# Mutating a minibinder against an Erysipelothrix monooxygenase

The starting design was a 72-residue minibinder that laid its strands against an antibiotic biosynthesis monooxygenase from Erysipelothrix. All structures and outcomes described here are model predictions, and none was checked by experiment.

Target sequence: MLHKYKEIKRFEVTKDYSQIHMTNFMENSIVKGLPGFESIEMGLNSSNPDYDLVVISFTWESKEAFMNFKKSDAHLQSHKKRTPNPKILKYSATHFEVTDEWSQ

Starting binder sequence: EEIEVNPEDVDAILEYVKENPDLIGKRGEVTIDEEKFKEAFEAKLFRLDGIFYELIAWKEDGEYYFSVFDAQ

Much of the binder faced the target's helical residues. Binder F41 rested on target M67 and K70, binder I56 and W58 on target K71, and binder F69 on target H75, L76 and H79. Salt bridges joined binder R27, E54 and E60 to target D73, K70 and K71, respectively. Binder L45 and F52 met the target strand around Y91, while binder I51 lay against the target loop from R82 to P84.

## Trial 1: I24E and R47V

Together, I24E and R47V were predicted to be harmful. Binder I24, in a loop, had made a backbone hydrogen bond to target R82, and binder R47, in strand 3, had only grazed target I88 and L89. The variant could not be placed reliably on the target, so the cause remained unclear.

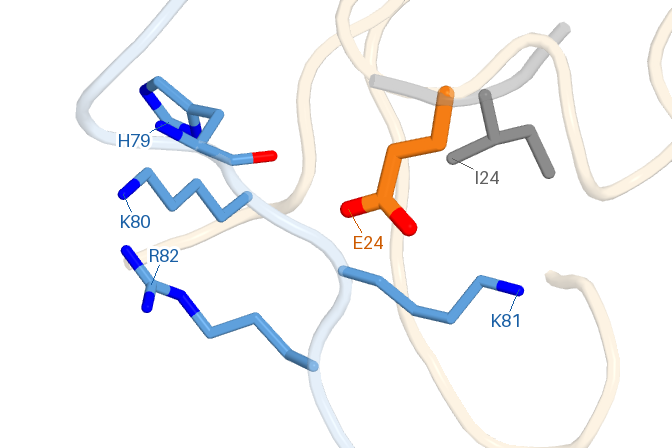
I24E is shown near target H79, K80, K81 and R82, with the old side chain gray, the new one orange and the target's residues blue. Dashes in these pictures mark polar contacts in a single prediction; a bond that most other predictions lack is treated as absent in the text.

## Trial 2: F52V and F69Y

The design with F52V and F69Y was predicted to bind more tightly and became the best design so far. In strand 4, binder F52 had stretched along target I88 to Y91, whereas valine touched only Y91. In strand 5, tyrosine kept the contacts of binder F69 with target H75, L76 and H79.

Elsewhere, binder Q72 reached target Y91, binder I51 left target R82, and binder D70 lost its backbone-to-backbone hydrogen bond with target H79. The smaller valine may have eased the fit, or tyrosine may suit the polar histidines, but neither mutation was tested alone.

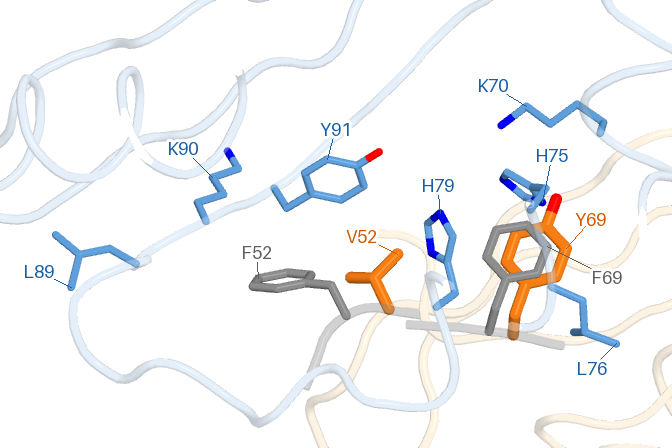
F69Y and F52V are shown with target residues including H75, L76, H79 and Y91.

## Trial 3: R27K

R27K was predicted to be harmless, with no clear gain, so arginine stayed. At this strand 2 position, lysine preserved the hydrogen bond to the backbone of target K71 and the salt bridge with target D73, and added packing against D73 and L76. Either long, positive side chain apparently served.

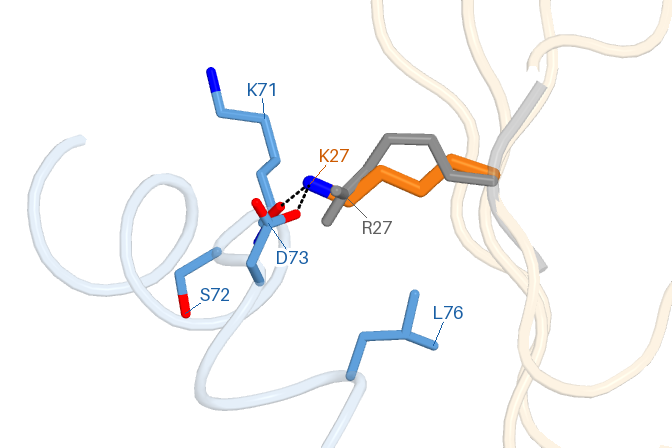
R27K is shown beside target K71, S72, D73 and L76.

## Trial 4: G25P

G25P was predicted to diminish binding sharply. Binder G25, in strand 2, had made only glancing contact with target L76 and K80, and proline pressed against K80. That added contact does not explain the loss. Glycine allows backbone angles that proline's ring forbids, so backbone strain is a plausible cause.

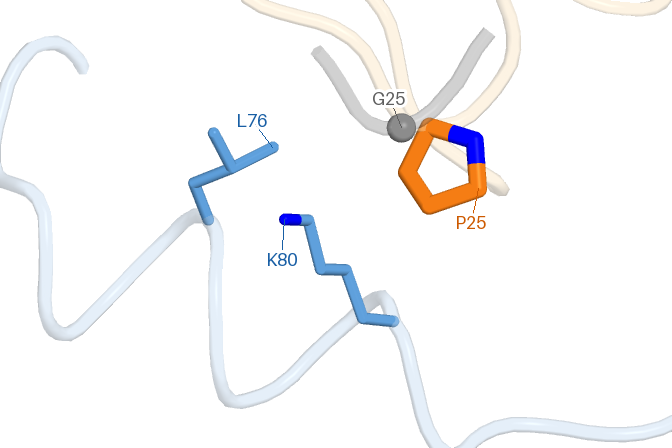
G25P is shown next to target L76 and K80.

## Trial 5: G25I and E54R

Combining G25I with E54R was computed to be highly unfavorable, and no dependable complex emerged. Isoleucine put a branched side chain where glycine had skimmed target L76 and K80. In strand 4, binder E54 had paired with target K70 while lying near the negative target E7. Arginine might suit E7, but it would be expected to repel K70. Either mutation could have done the damage.

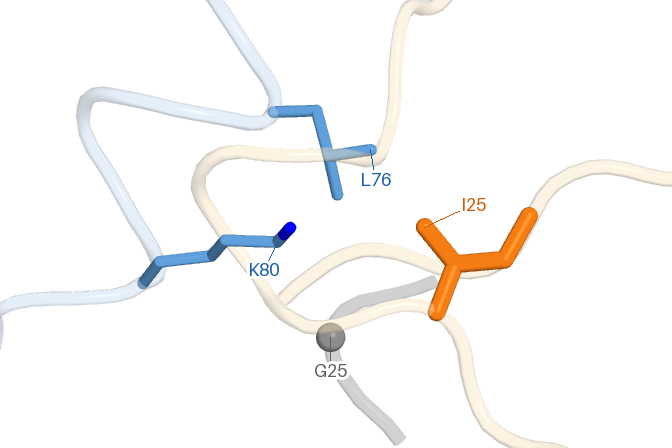
G25I is shown near target L76 and K80, with the variant laid onto the earlier design's pose.

## Trial 6: D70L

D70L was predicted to boost binding and was carried forward. This strand 5 position kept its backbone hydrogen bond to target H79, and leucine added packing against target R82, T83 and P84. A nonpolar side chain probably suits the proline ring and the carbon-rich parts of that loop better than a short, charged aspartate does. The gain came even though binder R27 lost its salt bridge with target D73.

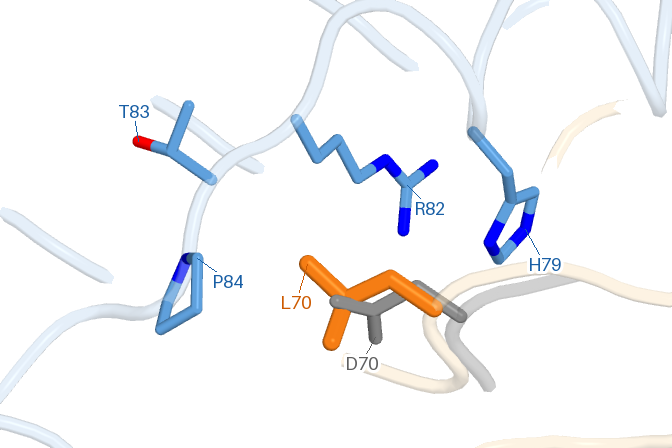
D70L is shown with target H79, R82, T83 and P84.

## Trial 7: F41M, Y69Q and L70A

With F41M, Y69Q and L70A, the binder was predicted to bind far more weakly. Its position on the target became uncertain, leaving only the old contacts as a guide. Binder F41, in strand 3, had covered target M67, K70 and K71, while binder Y69 and L70 had covered the target's H75 to H79 patch and the following loop. Removing two rings and shortening the leucine probably cost too much packing, though each mutation's share is unknown.

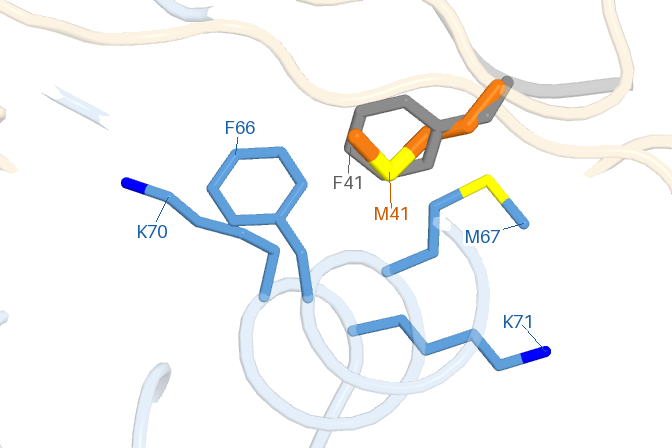
F41M is shown among target F66, M67, K70 and K71.

## Trial 8: K26L and W58Y

K26L and W58Y were jointly computed to be unfavorable. Binder position 26, in strand 2, only brushed target L76 with either side chain. In strand 4, tyrosine still leaned on target K71 as tryptophan had, but binder E60 lost its salt bridge to that lysine. The larger ring may have helped hold K71 in place, although an effect of K26L cannot be excluded.

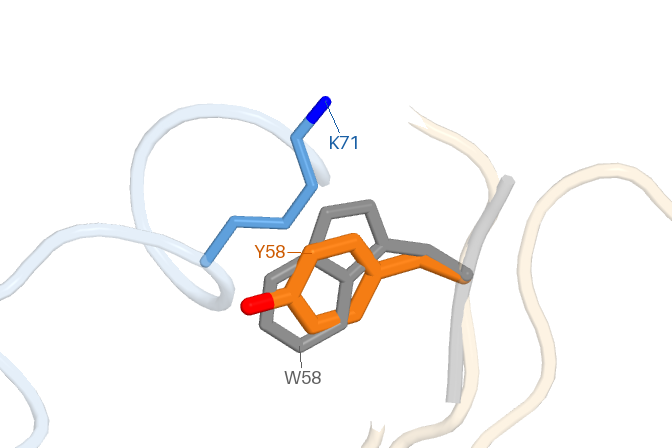
W58Y is shown beside target K71.

## Trial 9: R27E and F41L

The pair R27E and F41L was predicted to be very harmful and gave no trustworthy binding arrangement. Binder R27 had donated hydrogen bonds to the backbone of target K71 and S72. Glutamate cannot do that, and it would bring negative charge toward target D73. Leucine also removed the binder ring that had covered target M67, K70 and K71, so both mutations may have contributed.

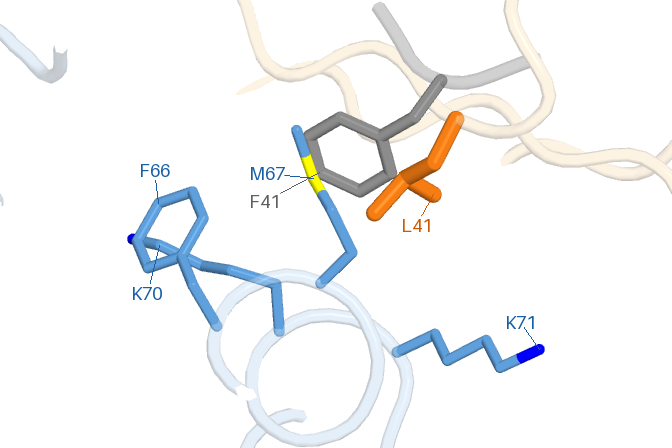
F41L is shown with target F66, M67, K70 and K71.

## Trial 10: L45R

L45R was predicted to diminish binding. From strand 3, leucine had lain across target Y91, S92 and A93. Arginine touched only A93 and formed a hydrogen bond to its backbone. The new bond apparently did not repay the lost packing along the target strand.

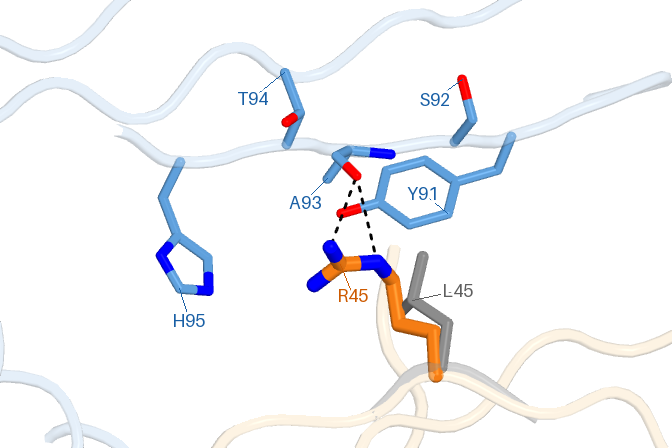
L45R is shown against target Y91 through H95.

## Trial 11: L45Y

The L45Y variant was predicted to bind more weakly. Tyrosine made a hydrogen bond to target E7 and stayed on A93, but gave up Y91 and S92. Binder Q72 also came away from target I88. Both replacements for L45 had traded the same packing for a hydrogen bond, which suggests that leucine's fit mattered more.

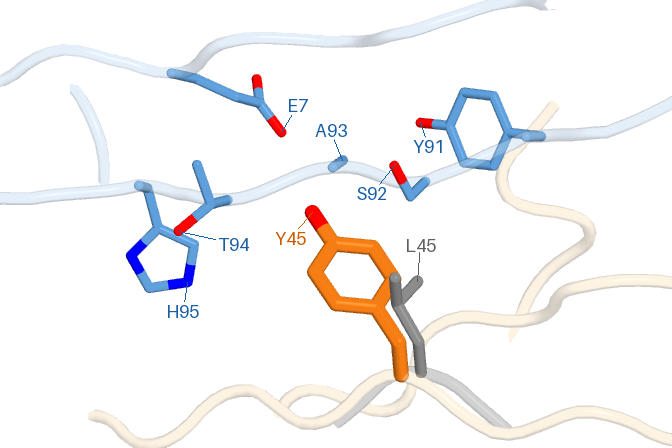
L45Y is shown with target E7 and Y91 through H95.

## Trial 12: I56V and A57V

I56V with A57V was predicted to be helpful, and both strand 4 mutations joined the best design so far. The shorter V56 drew back from target K70, while binder position 57 had no lasting target contact before or after. Binder R27 regained its salt bridge with target D73, and binder F41 lost contact with target K71. Valine favors strands more than alanine does, so a steadier sheet is possible, but the two mutations were not separated.

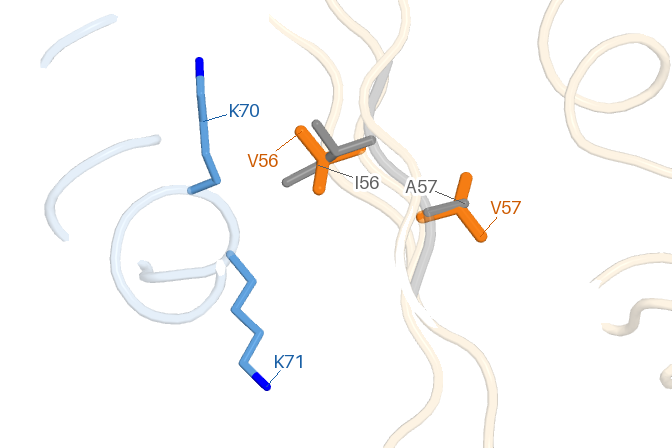
I56V and A57V are shown near target K70 and K71.

## Trial 13: E60D and A71Y

Together, E60D and A71Y were computed to be strongly unfavorable. In strand 4, aspartate kept the charge of binder E60 but lost the salt bridge with target K71, presumably for lack of reach. At binder loop position 71, alanine had touched only target Y91, whereas tyrosine also met K9 and A93. Binder R27 gained a hydrogen bond to the backbone of target S72. The broken salt bridge, crowding by the ring, or both may have outweighed these additions.

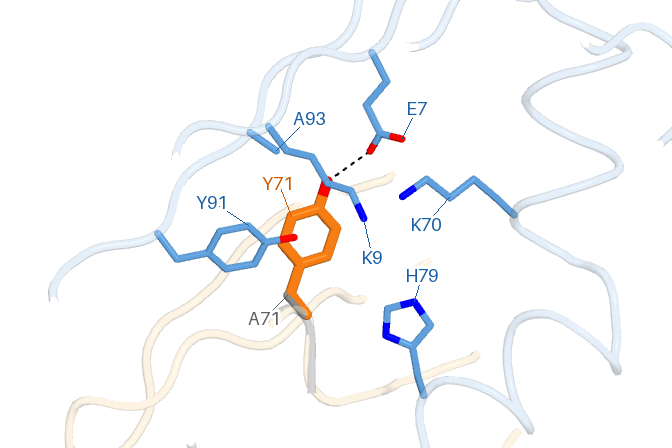
A71Y is shown with target residues including K9, Y91 and A93.

## Trial 14: P7A, I13L and E63K

The combination of P7A, I13L and E63K was predicted to boost binding, and all three were kept. They sat in the binder's strand 1, helix 1 and strand 5, respectively, and none made persistent contact with the target before or after. The contacts do not explain this gain, which might reflect the binder's fold or overall charge.

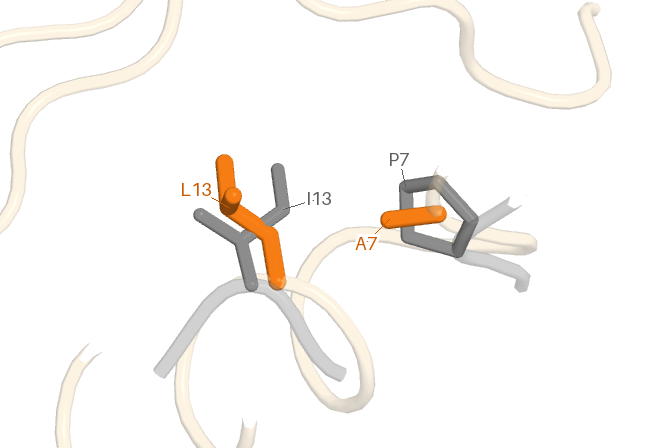
P7A and I13L are shown, with no target residue close enough to be drawn.

## Trial 15: F41Y, L70E and A71E

F41Y, L70E and A71E together were predicted to diminish binding greatly. The binder's ring at 41 shifted from target F66, M67 and K70 to E64 and M67. Binder E70 kept the backbone hydrogen bond to target H79 but lost leucine's packing on the loop. Binder E71 formed salt bridges with target K9 and K70 and a hydrogen bond to Y91, while coming close to the negative target E7.

Binder R27 and E54 gained hydrogen bonds too, but binder L45 left target Y91 and S92, and binder I51 left target P84. The new polar contacts seemingly could not replace so much nonpolar packing, perhaps because charged groups pay a price for leaving water.

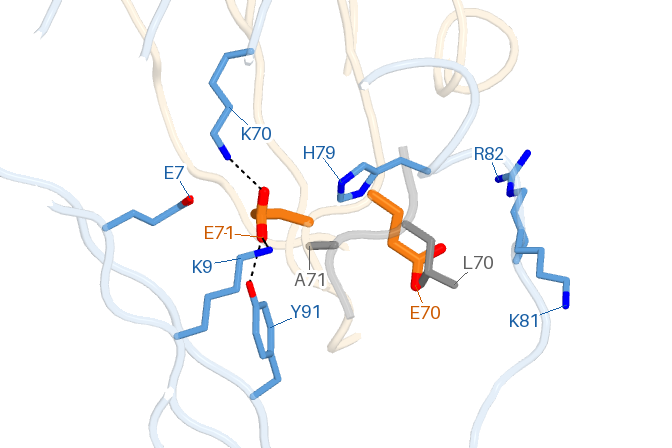
A71E and L70E are shown with target residues including E7, K9, K70, H79 and Y91.

## Trial 16: I51M and L70W

The design carrying I51M and L70W was predicted to bind more weakly. In strand 4, methionine extended the reach of binder position 51 from target P84 to R82 and T83 as well. Tryptophan kept the backbone hydrogen bond to target H79 and added a bond to the backbone of R82, but moved off T83 and P84 onto K80 and K81. It may have been too bulky for leucine's place, though methionine could share the blame.

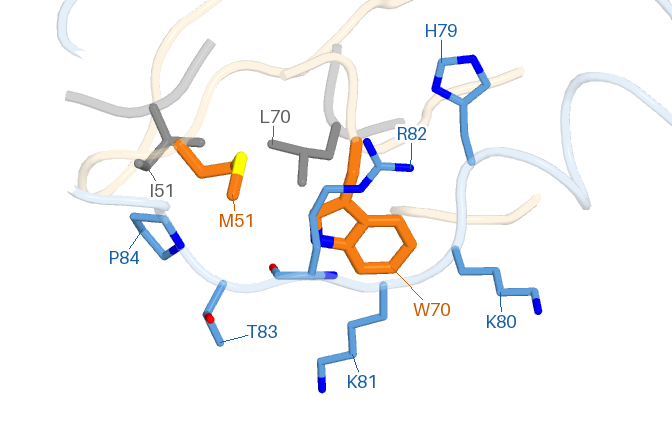
L70W and I51M are shown along target H79 through P84.

## Trial 17: L70F

L70F was computed to be unfavorable. Phenylalanine kept the backbone hydrogen bond to target H79 and the packing on R82, T83 and P84, while binder Q72 lost contact with target I88. Such similar contacts explain little, but a flat, rigid ring may fit this loop less well than leucine.

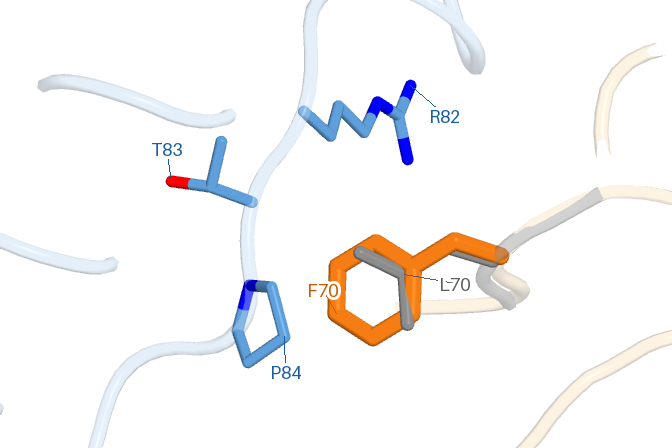
L70F is shown beside target R82, T83 and P84.

## Trial 18: G25W and R27A

G25W with R27A was predicted to be severely harmful. Tryptophan settled against target H79 and K80, with a backbone hydrogen bond to K80, and binder A71 gained a backbone hydrogen bond to target Y91. Alanine at binder position 27, however, lost the hydrogen bond to target K71 and the salt bridge with D73, and scarcely reached L76. Losing arginine is a plausible cause, but so is losing glycine, since every variant that replaced G25 fared badly.

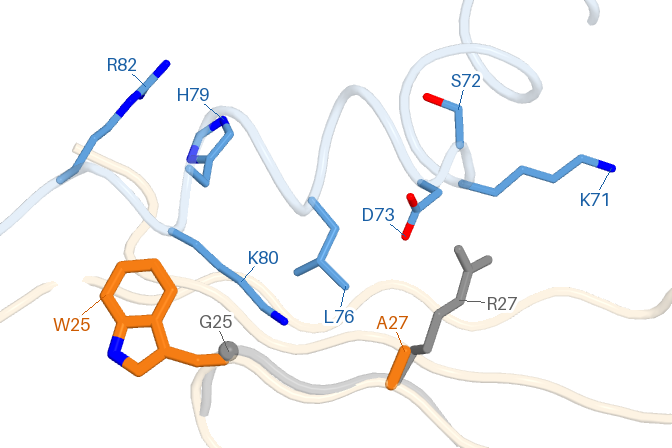
G25W and R27A are shown with target residues including K71, D73, L76, H79 and K80.

## The final design

The best design overall came from trial 14 and was predicted to bind far more tightly than the start. It carried P7A, I13L, F52V, I56V, A57V, E63K, F69Y and D70L.

Final binder sequence: EEIEVNAEDVDALLEYVKENPDLIGKRGEVTIDEEKFKEAFEAKLFRLDGIVYELVVWKEDGKYYFSVYLAQ

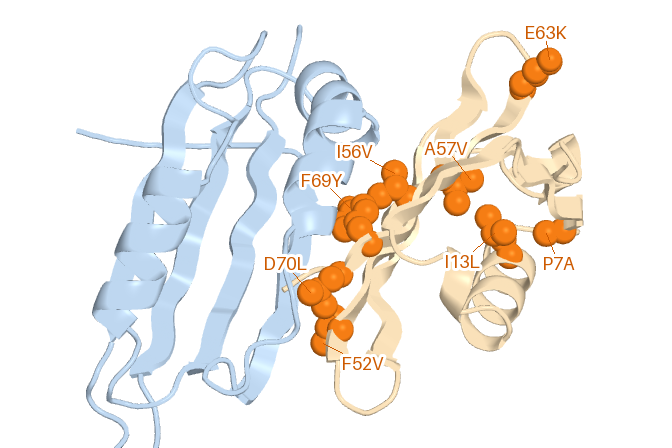
The final complex is shown with the target pale blue, the binder pale orange and the side chains that differ from the start as orange spheres.

## What this target wants from a binder

The predictions most clearly favored medium-sized nonpolar side chains at two sites. Binder L45, on target Y91 to A93, outperformed arginine and tyrosine. Binder L70, on target R82 to P84, outperformed aspartate and phenylalanine. Along the helical surface, the favored design had aromatic rings at binder positions 41, 58 and 69, while small V52 and A71 met target Y91, although these positions were changed only in combinations.

Around this packing, the predictions favored complementary charges with enough reach: arginine or lysine at binder position 27 for target D73 and, less certainly, glutamates at 54 and 60 for target K70 and K71. They argued against replacing binder G25, reversing or shortening those charged side chains, and giving up nonpolar packing for extra hydrogen bonds or salt bridges.